Fitting a minibinder to a molybdopterin synthase sulfur carrier subunit

This site posed a problem of mixed chemistry: aromatic and other nonpolar side chains lay along the target's strands, with charged groups close by. A binder had to cover the former without stranding the latter away from water or a partner. The target was the molybdopterin synthase sulfur carrier subunit of an unclassified Sutterella, possibly just one domain of it.

Target sequence: MKIEVKYFALLREAVAVDSETIELEAAAATVNDVREKLCEDPSRRTAFETVKRIRAAVNGEMAPMTAEVKDGDVVAFFPPVTGG

Starting binder, 93 residues: QSFREALARIEREAKIYEEGYDKQIQSYIKLLEELIKKSGPPLKAKAEKLLRGIRDEYDHLKKKGLSPSFYKALIAYKKEELQELIEEYERNQ

Backbone model:
Amino acid sequence: MKIEVKYFALLREAVAVDSETIELEAAAATVNDVREKLCEDPSRRTAFETVKRIRAAVNGEMAPMTAEVKDGDVVAFFPPVTGG
Amino acid sequence: QSFREALARIEREAKIYEEGYDKQIQSYIKLLEELIKKSGPPLKAKAEKLLRGIRDEYDHLKKKGLSPSFYKALIAYKKEELQELIEEYERNQ
Repeated sequence: MKIEVKYFALLREAVAVDSETIELEAAAATVNDVREKLCEDPSRRTAFETVKRIRAAVNGEMAPMTAEVKDGDVVAFFPPVTGG
Repeated sequence: QSFREALARIEREAKIYEEGYDKQIQSYIKLLEELIKKSGPPLKAKAEKLLRGIRDEYDHLKKKGLSPSFYKALIAYKKEELQELIEEYERNQ
């Protein structure tokens, strides 16, 4: 499946892009699976580990890391308010 | 009228697409400015930080000409943060 990923605030700055597309080989996936796929890249892993308590949205709705994602979904990642 | 009711009204009025997103974000800014005026520390400082965050992200999206899906995601994120501050305010009353 293909997922569009969007980054905001300090996380965008750490990753240095606004968005990217990834492919997951699984037929079923969660937001956490998207995060883990991104973190196969060491620079993404560093960004996600530095910005603790990252929050997510799926298709413009805030969602937990356990939320299901489908082919063509848009997943956004945000730092917490205190991460600013 | 409560901040919770004001937020709900903003949601009802700004329900579709990019033209509504600009108005919705400006309405969040205005509501947050009112919350700041009525709040003391530490809530006031949290609200001021949220306001700076909204302005910075909104300016970035506009400067880069990013798609409506970025605005939708930003609104969802900032609404949740605003809801949390409003709940804190009401607990303190």

All structures were computer models, and all effects on binding were predicted from them rather than measured. The binder met the target through its third and fourth helices and the loop between them. Each variant was compared with the parent, the best design up to that point.

Tyr77Phe was expected to be a much stronger binder. In the binder's fourth helix, Tyr77 had touched target Met62 and Phe78 and hydrogen-bonded to the backbone of Pro79. Phenylalanine gave up that bond but also reached target Phe8, Arg55, Ala56, Ala57, Ala76 and Phe77. Without its hydroxyl, the ring apparently settled more fully into this largely nonpolar patch. This variant became the parent.

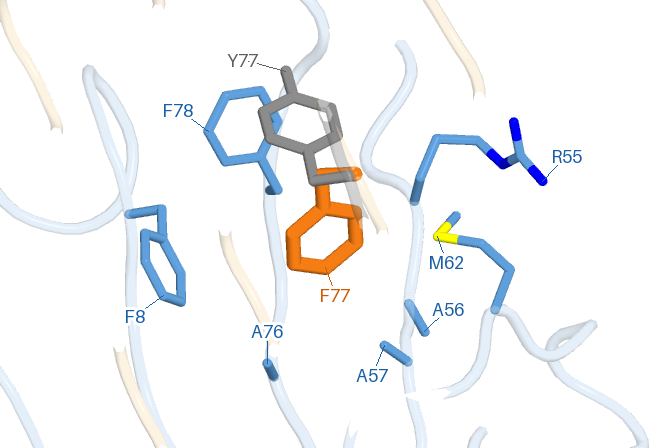
Tyr77Phe among target Phe8, Arg55, Ala56, Ala57, Met62, Ala76 and Phe78, with the old side chain gray, the new one orange and target residues blue. These views use one predicted model apiece and draw its polar contacts as dashes; the description keeps to bonds found in a majority of the models.

With His60Tyr + Ser67Asp, predicted affinity was higher. In the third helix, His60 had hydrogen-bonded to target Arg12 and Asp18; tyrosine lay against both and kept a bond to Asp18. In the loop, Ser67 had only grazed target Lys6, whereas aspartate formed a salt bridge with it. Either substitution could have helped, and both were carried into the new parent.

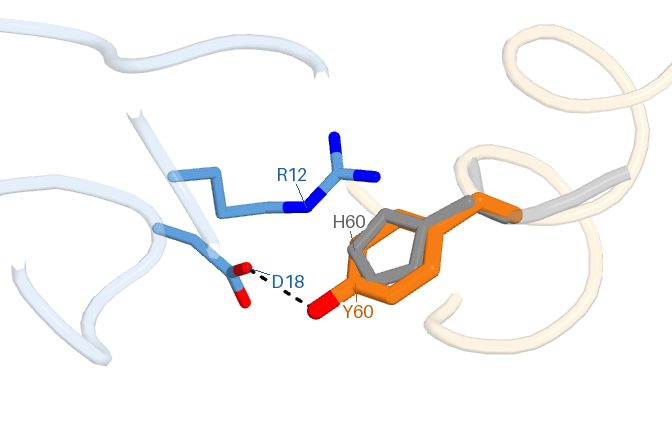
His60Tyr beside target Arg12 and Asp18.

Ser69Met + Glu80Gln left predicted affinity about the same. At position 69, a hydrogen bond to target Lys6 was traded for packing against Lys6, Asn59 and Val74. At position 80, a salt bridge to target Arg55 became a hydrogen bond. These fourth-helix exchanges brought no net gain, and the parent was kept.

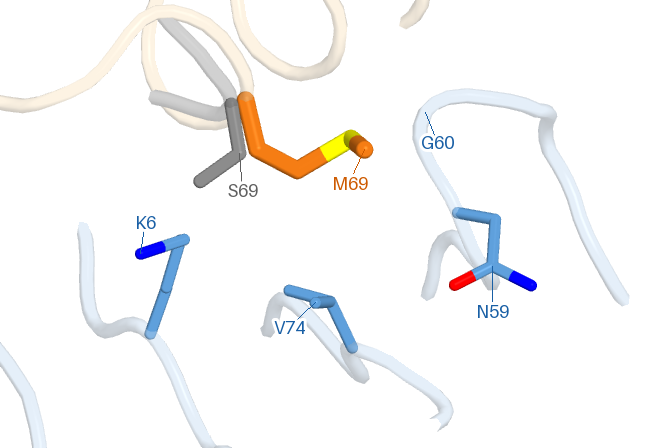
Ser69Met near target Lys6, Asn59, Gly60 and Val74.

Glu80Gln alone was also expected to bind much as the parent did. The amide replaced the salt bridge to target Arg55 with a hydrogen bond and stayed against Met62, suggesting that a full negative charge was dispensable here.

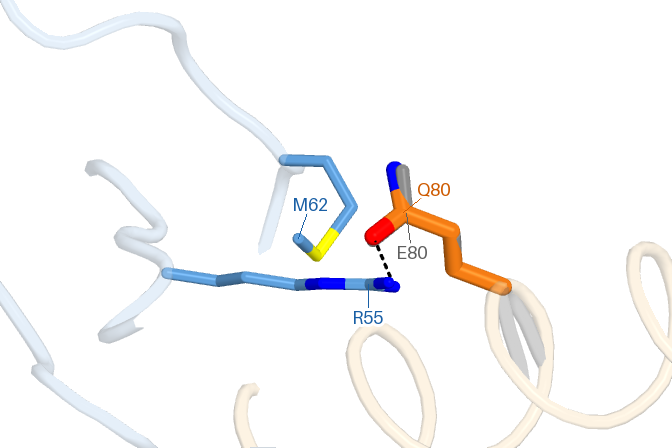
Glu80Gln with target Arg55 and Met62.

For Leu32Ile, predicted affinity was essentially unchanged. This position lay in the binder's second helix, where neither isomer made lasting contact with the target.

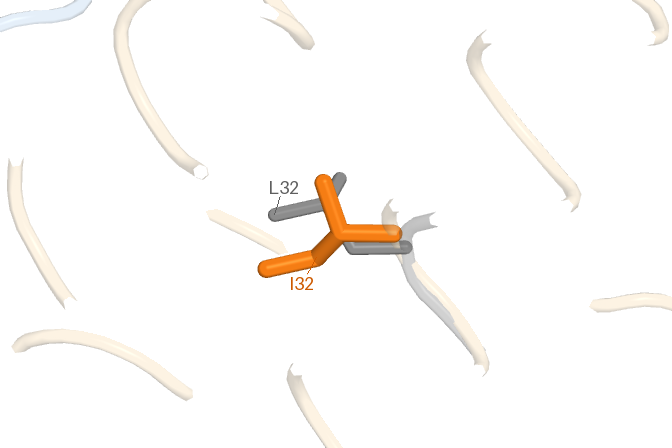
Leu32Ile, with no target residue close enough to draw.

Lys49Ala made little difference to predicted affinity. The third-helix lysine had rested against target Val81, which alanine scarcely reached, so that contact probably contributed little.

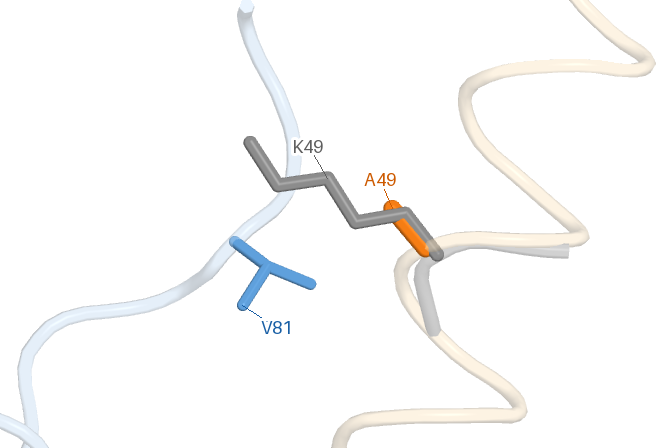
Lys49Ala next to target Val81.

Phe70Ser was expected to be a weaker binder. From the fourth helix, Phe70 had covered target Lys6, Phe8 and Asp18, while serine offered only a hydrogen bond to Lys6. A small polar group seemed a poor replacement for a broad ring that could shield both an aromatic neighbor and the carbon chain of a lysine.

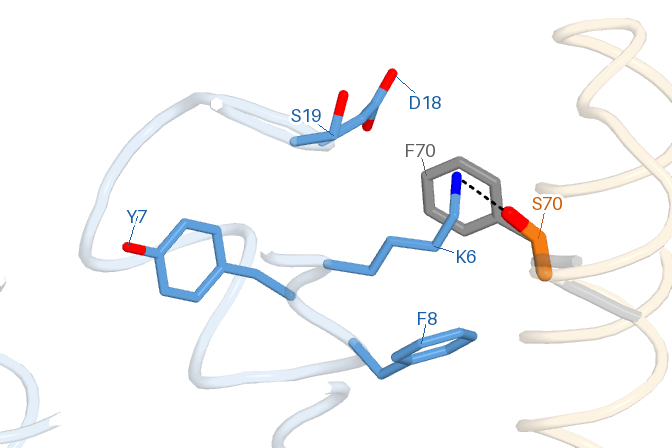
Phe70Ser with target Lys6, Tyr7, Phe8, Asp18 and Ser19.

Predicted affinity was far lower for Ser69Gly + Phe77Glu. Glycine lost the serine's hydrogen bond to target Lys6. Of the patch that binder Phe77 had filled, glutamate touched only target Met62 and Phe78, and the binder shifted its position. Placing a carboxylate against nonpolar surface was a likely cost, although glycine might also have loosened the helix.

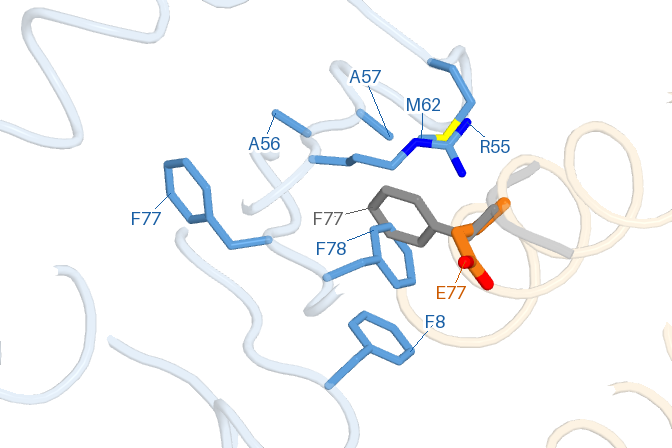
Phe77Glu with target Phe8, Arg55, Ala56, Ala57, Met62, Phe77 and Phe78.

Gln24Glu + Glu80Gln gave a predicted affinity comparable to the parent's. Position 24, in the second helix, had no persistent contact with the target in either form. This time Gln80 touched only target Met62, with no bond to Arg55, a further sign that the original salt bridge mattered little.

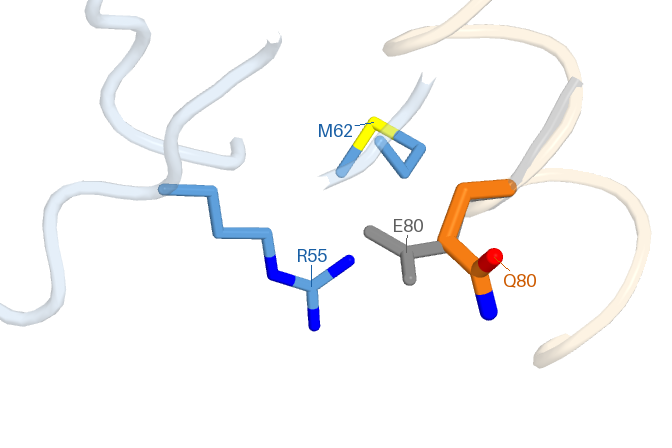
Glu80Gln shown with target Arg55 and Met62.

Tyr60Phe + Phe77Tyr was expected to be a much weaker binder. Phe60 still lay against target Arg12 and Asp18 but had no hydroxyl to bond with Asp18. Tyr77 regained its bond to the backbone of target Pro79, yet kept only Met62 and Phe78 from the wider patch. This variant alone could not show how the loss was divided.

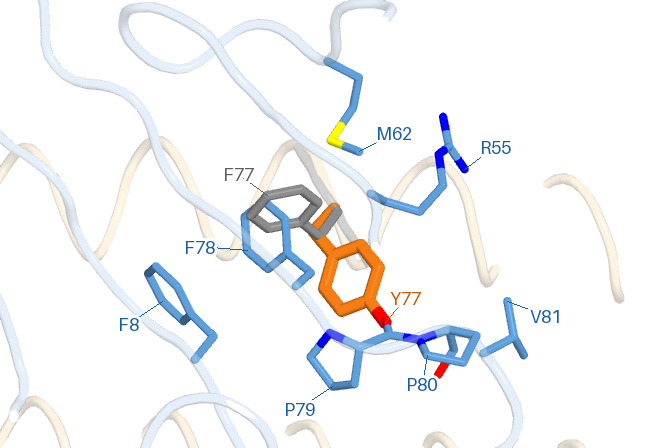
Phe77Tyr with target Phe8, Arg55, Met62, Phe78, Pro79, Pro80 and Val81.

Ala73Gly lowered predicted affinity. The alanine's methyl group had sat against target Phe8, and glycine left that ring almost untouched. Glycine also favors a helix less than alanine does, so both packing and the stability of the fourth helix may have suffered.

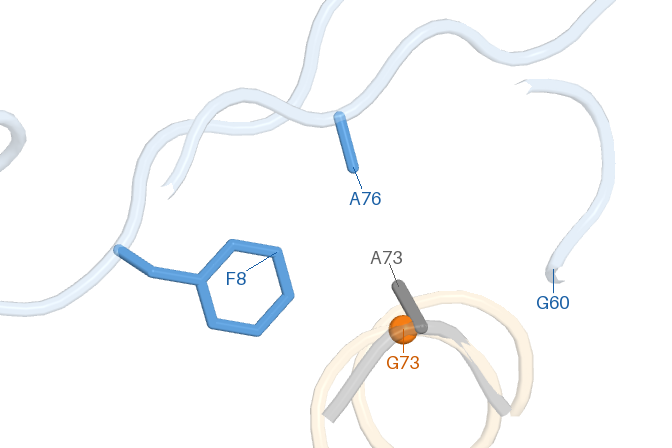
Ala73Gly near target Phe8, Gly60 and Ala76.

Phe77Tyr by itself was expected to be a weaker binder. Tyrosine bonded to the backbone of target Pro79 and touched Arg55, Met62 and Phe78, but lost Phe8, Ala56, Ala57, Ala76 and Phe77. Once again, a hydrogen bond seemed not to repay the lost packing. The drop was smaller than when Tyr60Phe accompanied it, hinting that the hydroxyl of binder Tyr60 was useful.

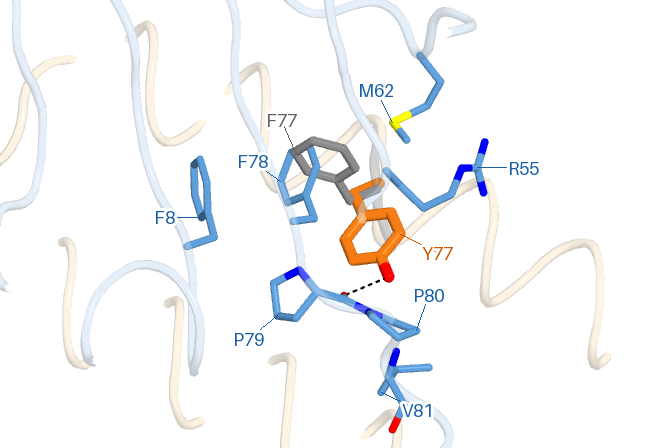
Phe77Tyr beside target Phe8, Arg55, Met62, Phe78, Pro79, Pro80 and Val81.

For Phe70Arg + Leu74Ser, predicted affinity was far lower. Both original side chains had lain against target Phe8, with Phe70 also covering Lys6 and Asp18. The variant could not be placed reliably on the target, so its contacts were unknown. Losing nonpolar cover and bringing a positive charge near target Lys6 were plausible causes.

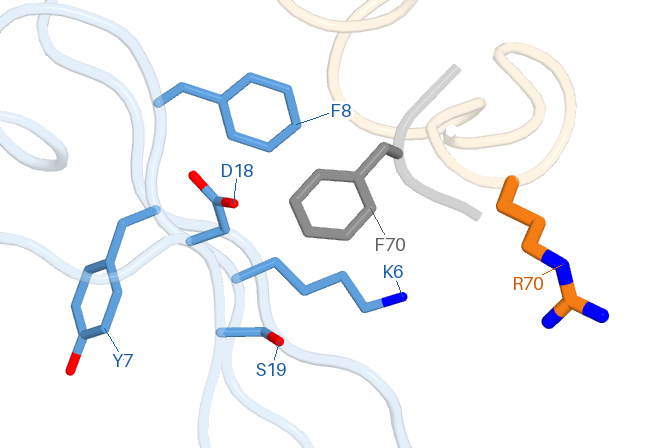
Phe70Arg, laid onto the parent's pose, with target Lys6, Tyr7, Phe8, Asp18 and Ser19.

Phe70Leu + Glu80Val was expected to bind much more weakly. Leucine still reached target Lys6 and Phe8 but not Asp18, and valine kept Met62 while losing the salt bridge to Arg55. Nearby, binder Leu66 parted from target Asp18 and Ser69 lost its bond to Lys6. Leucine may have been a poor stand-in for a flat ring, and β-branched valine may have strained the helix; their effects were not separated.

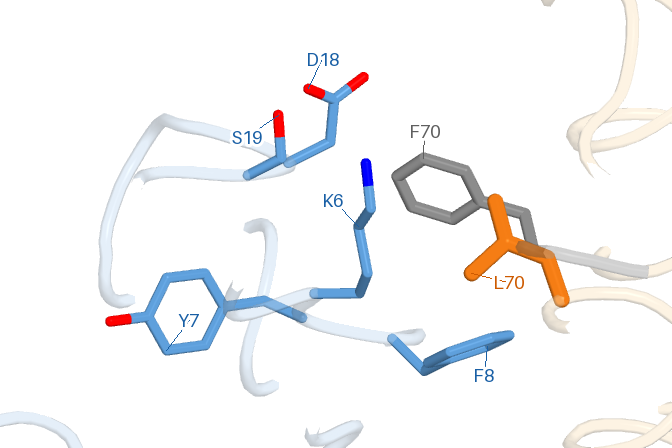
Phe70Leu with target Lys6, Tyr7, Phe8, Asp18 and Ser19.

Tyr60Phe + Glu81Asn had lower predicted affinity. Phe60 kept target Arg12 but lost Asp18 altogether. In the fourth helix, Glu81 had touched target Pro80 and Thr82 and hydrogen-bonded to the backbone of Val81 and to both backbone and side chain of Thr82. The shorter asparagine merely leaned on Val81. Both positions gave up hydrogen bonds, so neither could be singled out.

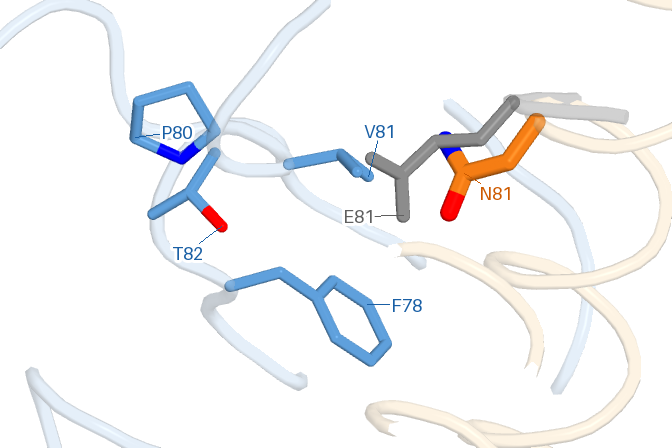
Glu81Asn beside target Phe78, Pro80, Val81 and Thr82.

Asp67Gln was expected to be a weaker binder. The loop aspartate had formed a salt bridge with target Lys6, whereas neutral glutamine, like the original serine, hardly met it. This suggested that the charge at position 67 had contributed to the earlier gain from His60Tyr + Ser67Asp.

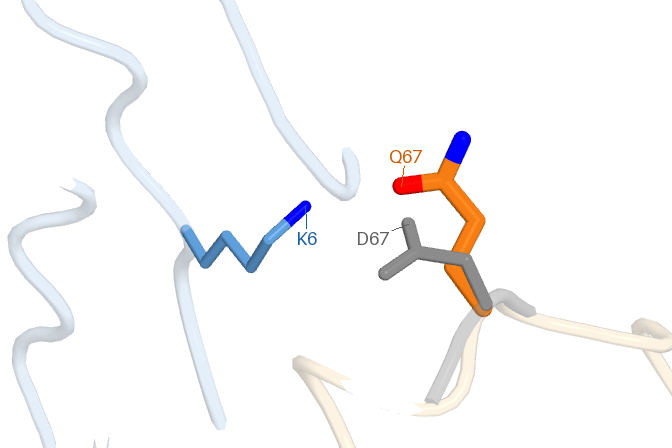
Asp67Gln next to target Lys6.

The best design overall carried Tyr77Phe + His60Tyr + Ser67Asp. Its modelled interface was confident, and its predicted affinity was much higher than that of the starting binder.

Final binder: QSFREALARIEREAKIYEEGYDKQIQSYIKLLEELIKKSGPPLKAKAEKLLRGIRDEYDYLKKKGLDPSFYKALIAFKKEELQELIEEYERNQ

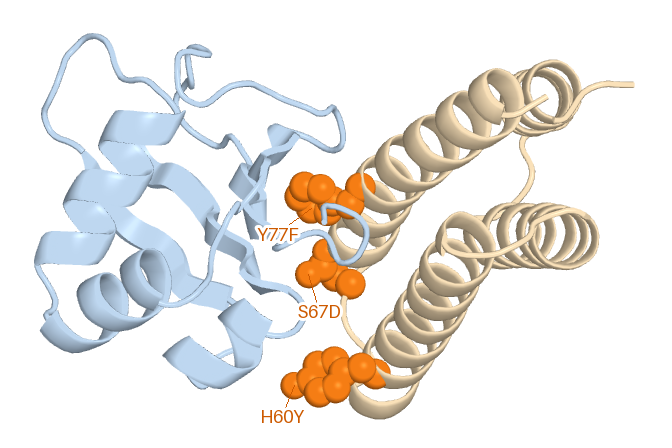
The final complex, with the target pale blue, the binder pale orange and side chains that differ from the start as orange spheres.

The predictions favored a nonpolar center with well-matched polar groups around it. At binder position 77 they preferred phenylalanine, spanning the patch around target Phe8, Met62 and Phe78, over tyrosine. They favored further cover for target Phe8 from an aromatic ring at 70 and alanine at 73, and a carboxylate at 67 to pair with target Lys6. Tyrosine at 60, facing target Arg12 and Asp18, a nonpolar side chain at 74, and glutamate at 81, reaching target Val81 and Thr82, were supported only by combined substitutions.

The models tolerated alanine at binder position 49, glutamine at 80 and the conservative changes tried in the second helix, so not every contact or salt bridge appeared important. What they disfavored was shrinking the side chains over target Phe8, putting polar or charged groups into the nonpolar center, and removing the charge opposite target Lys6.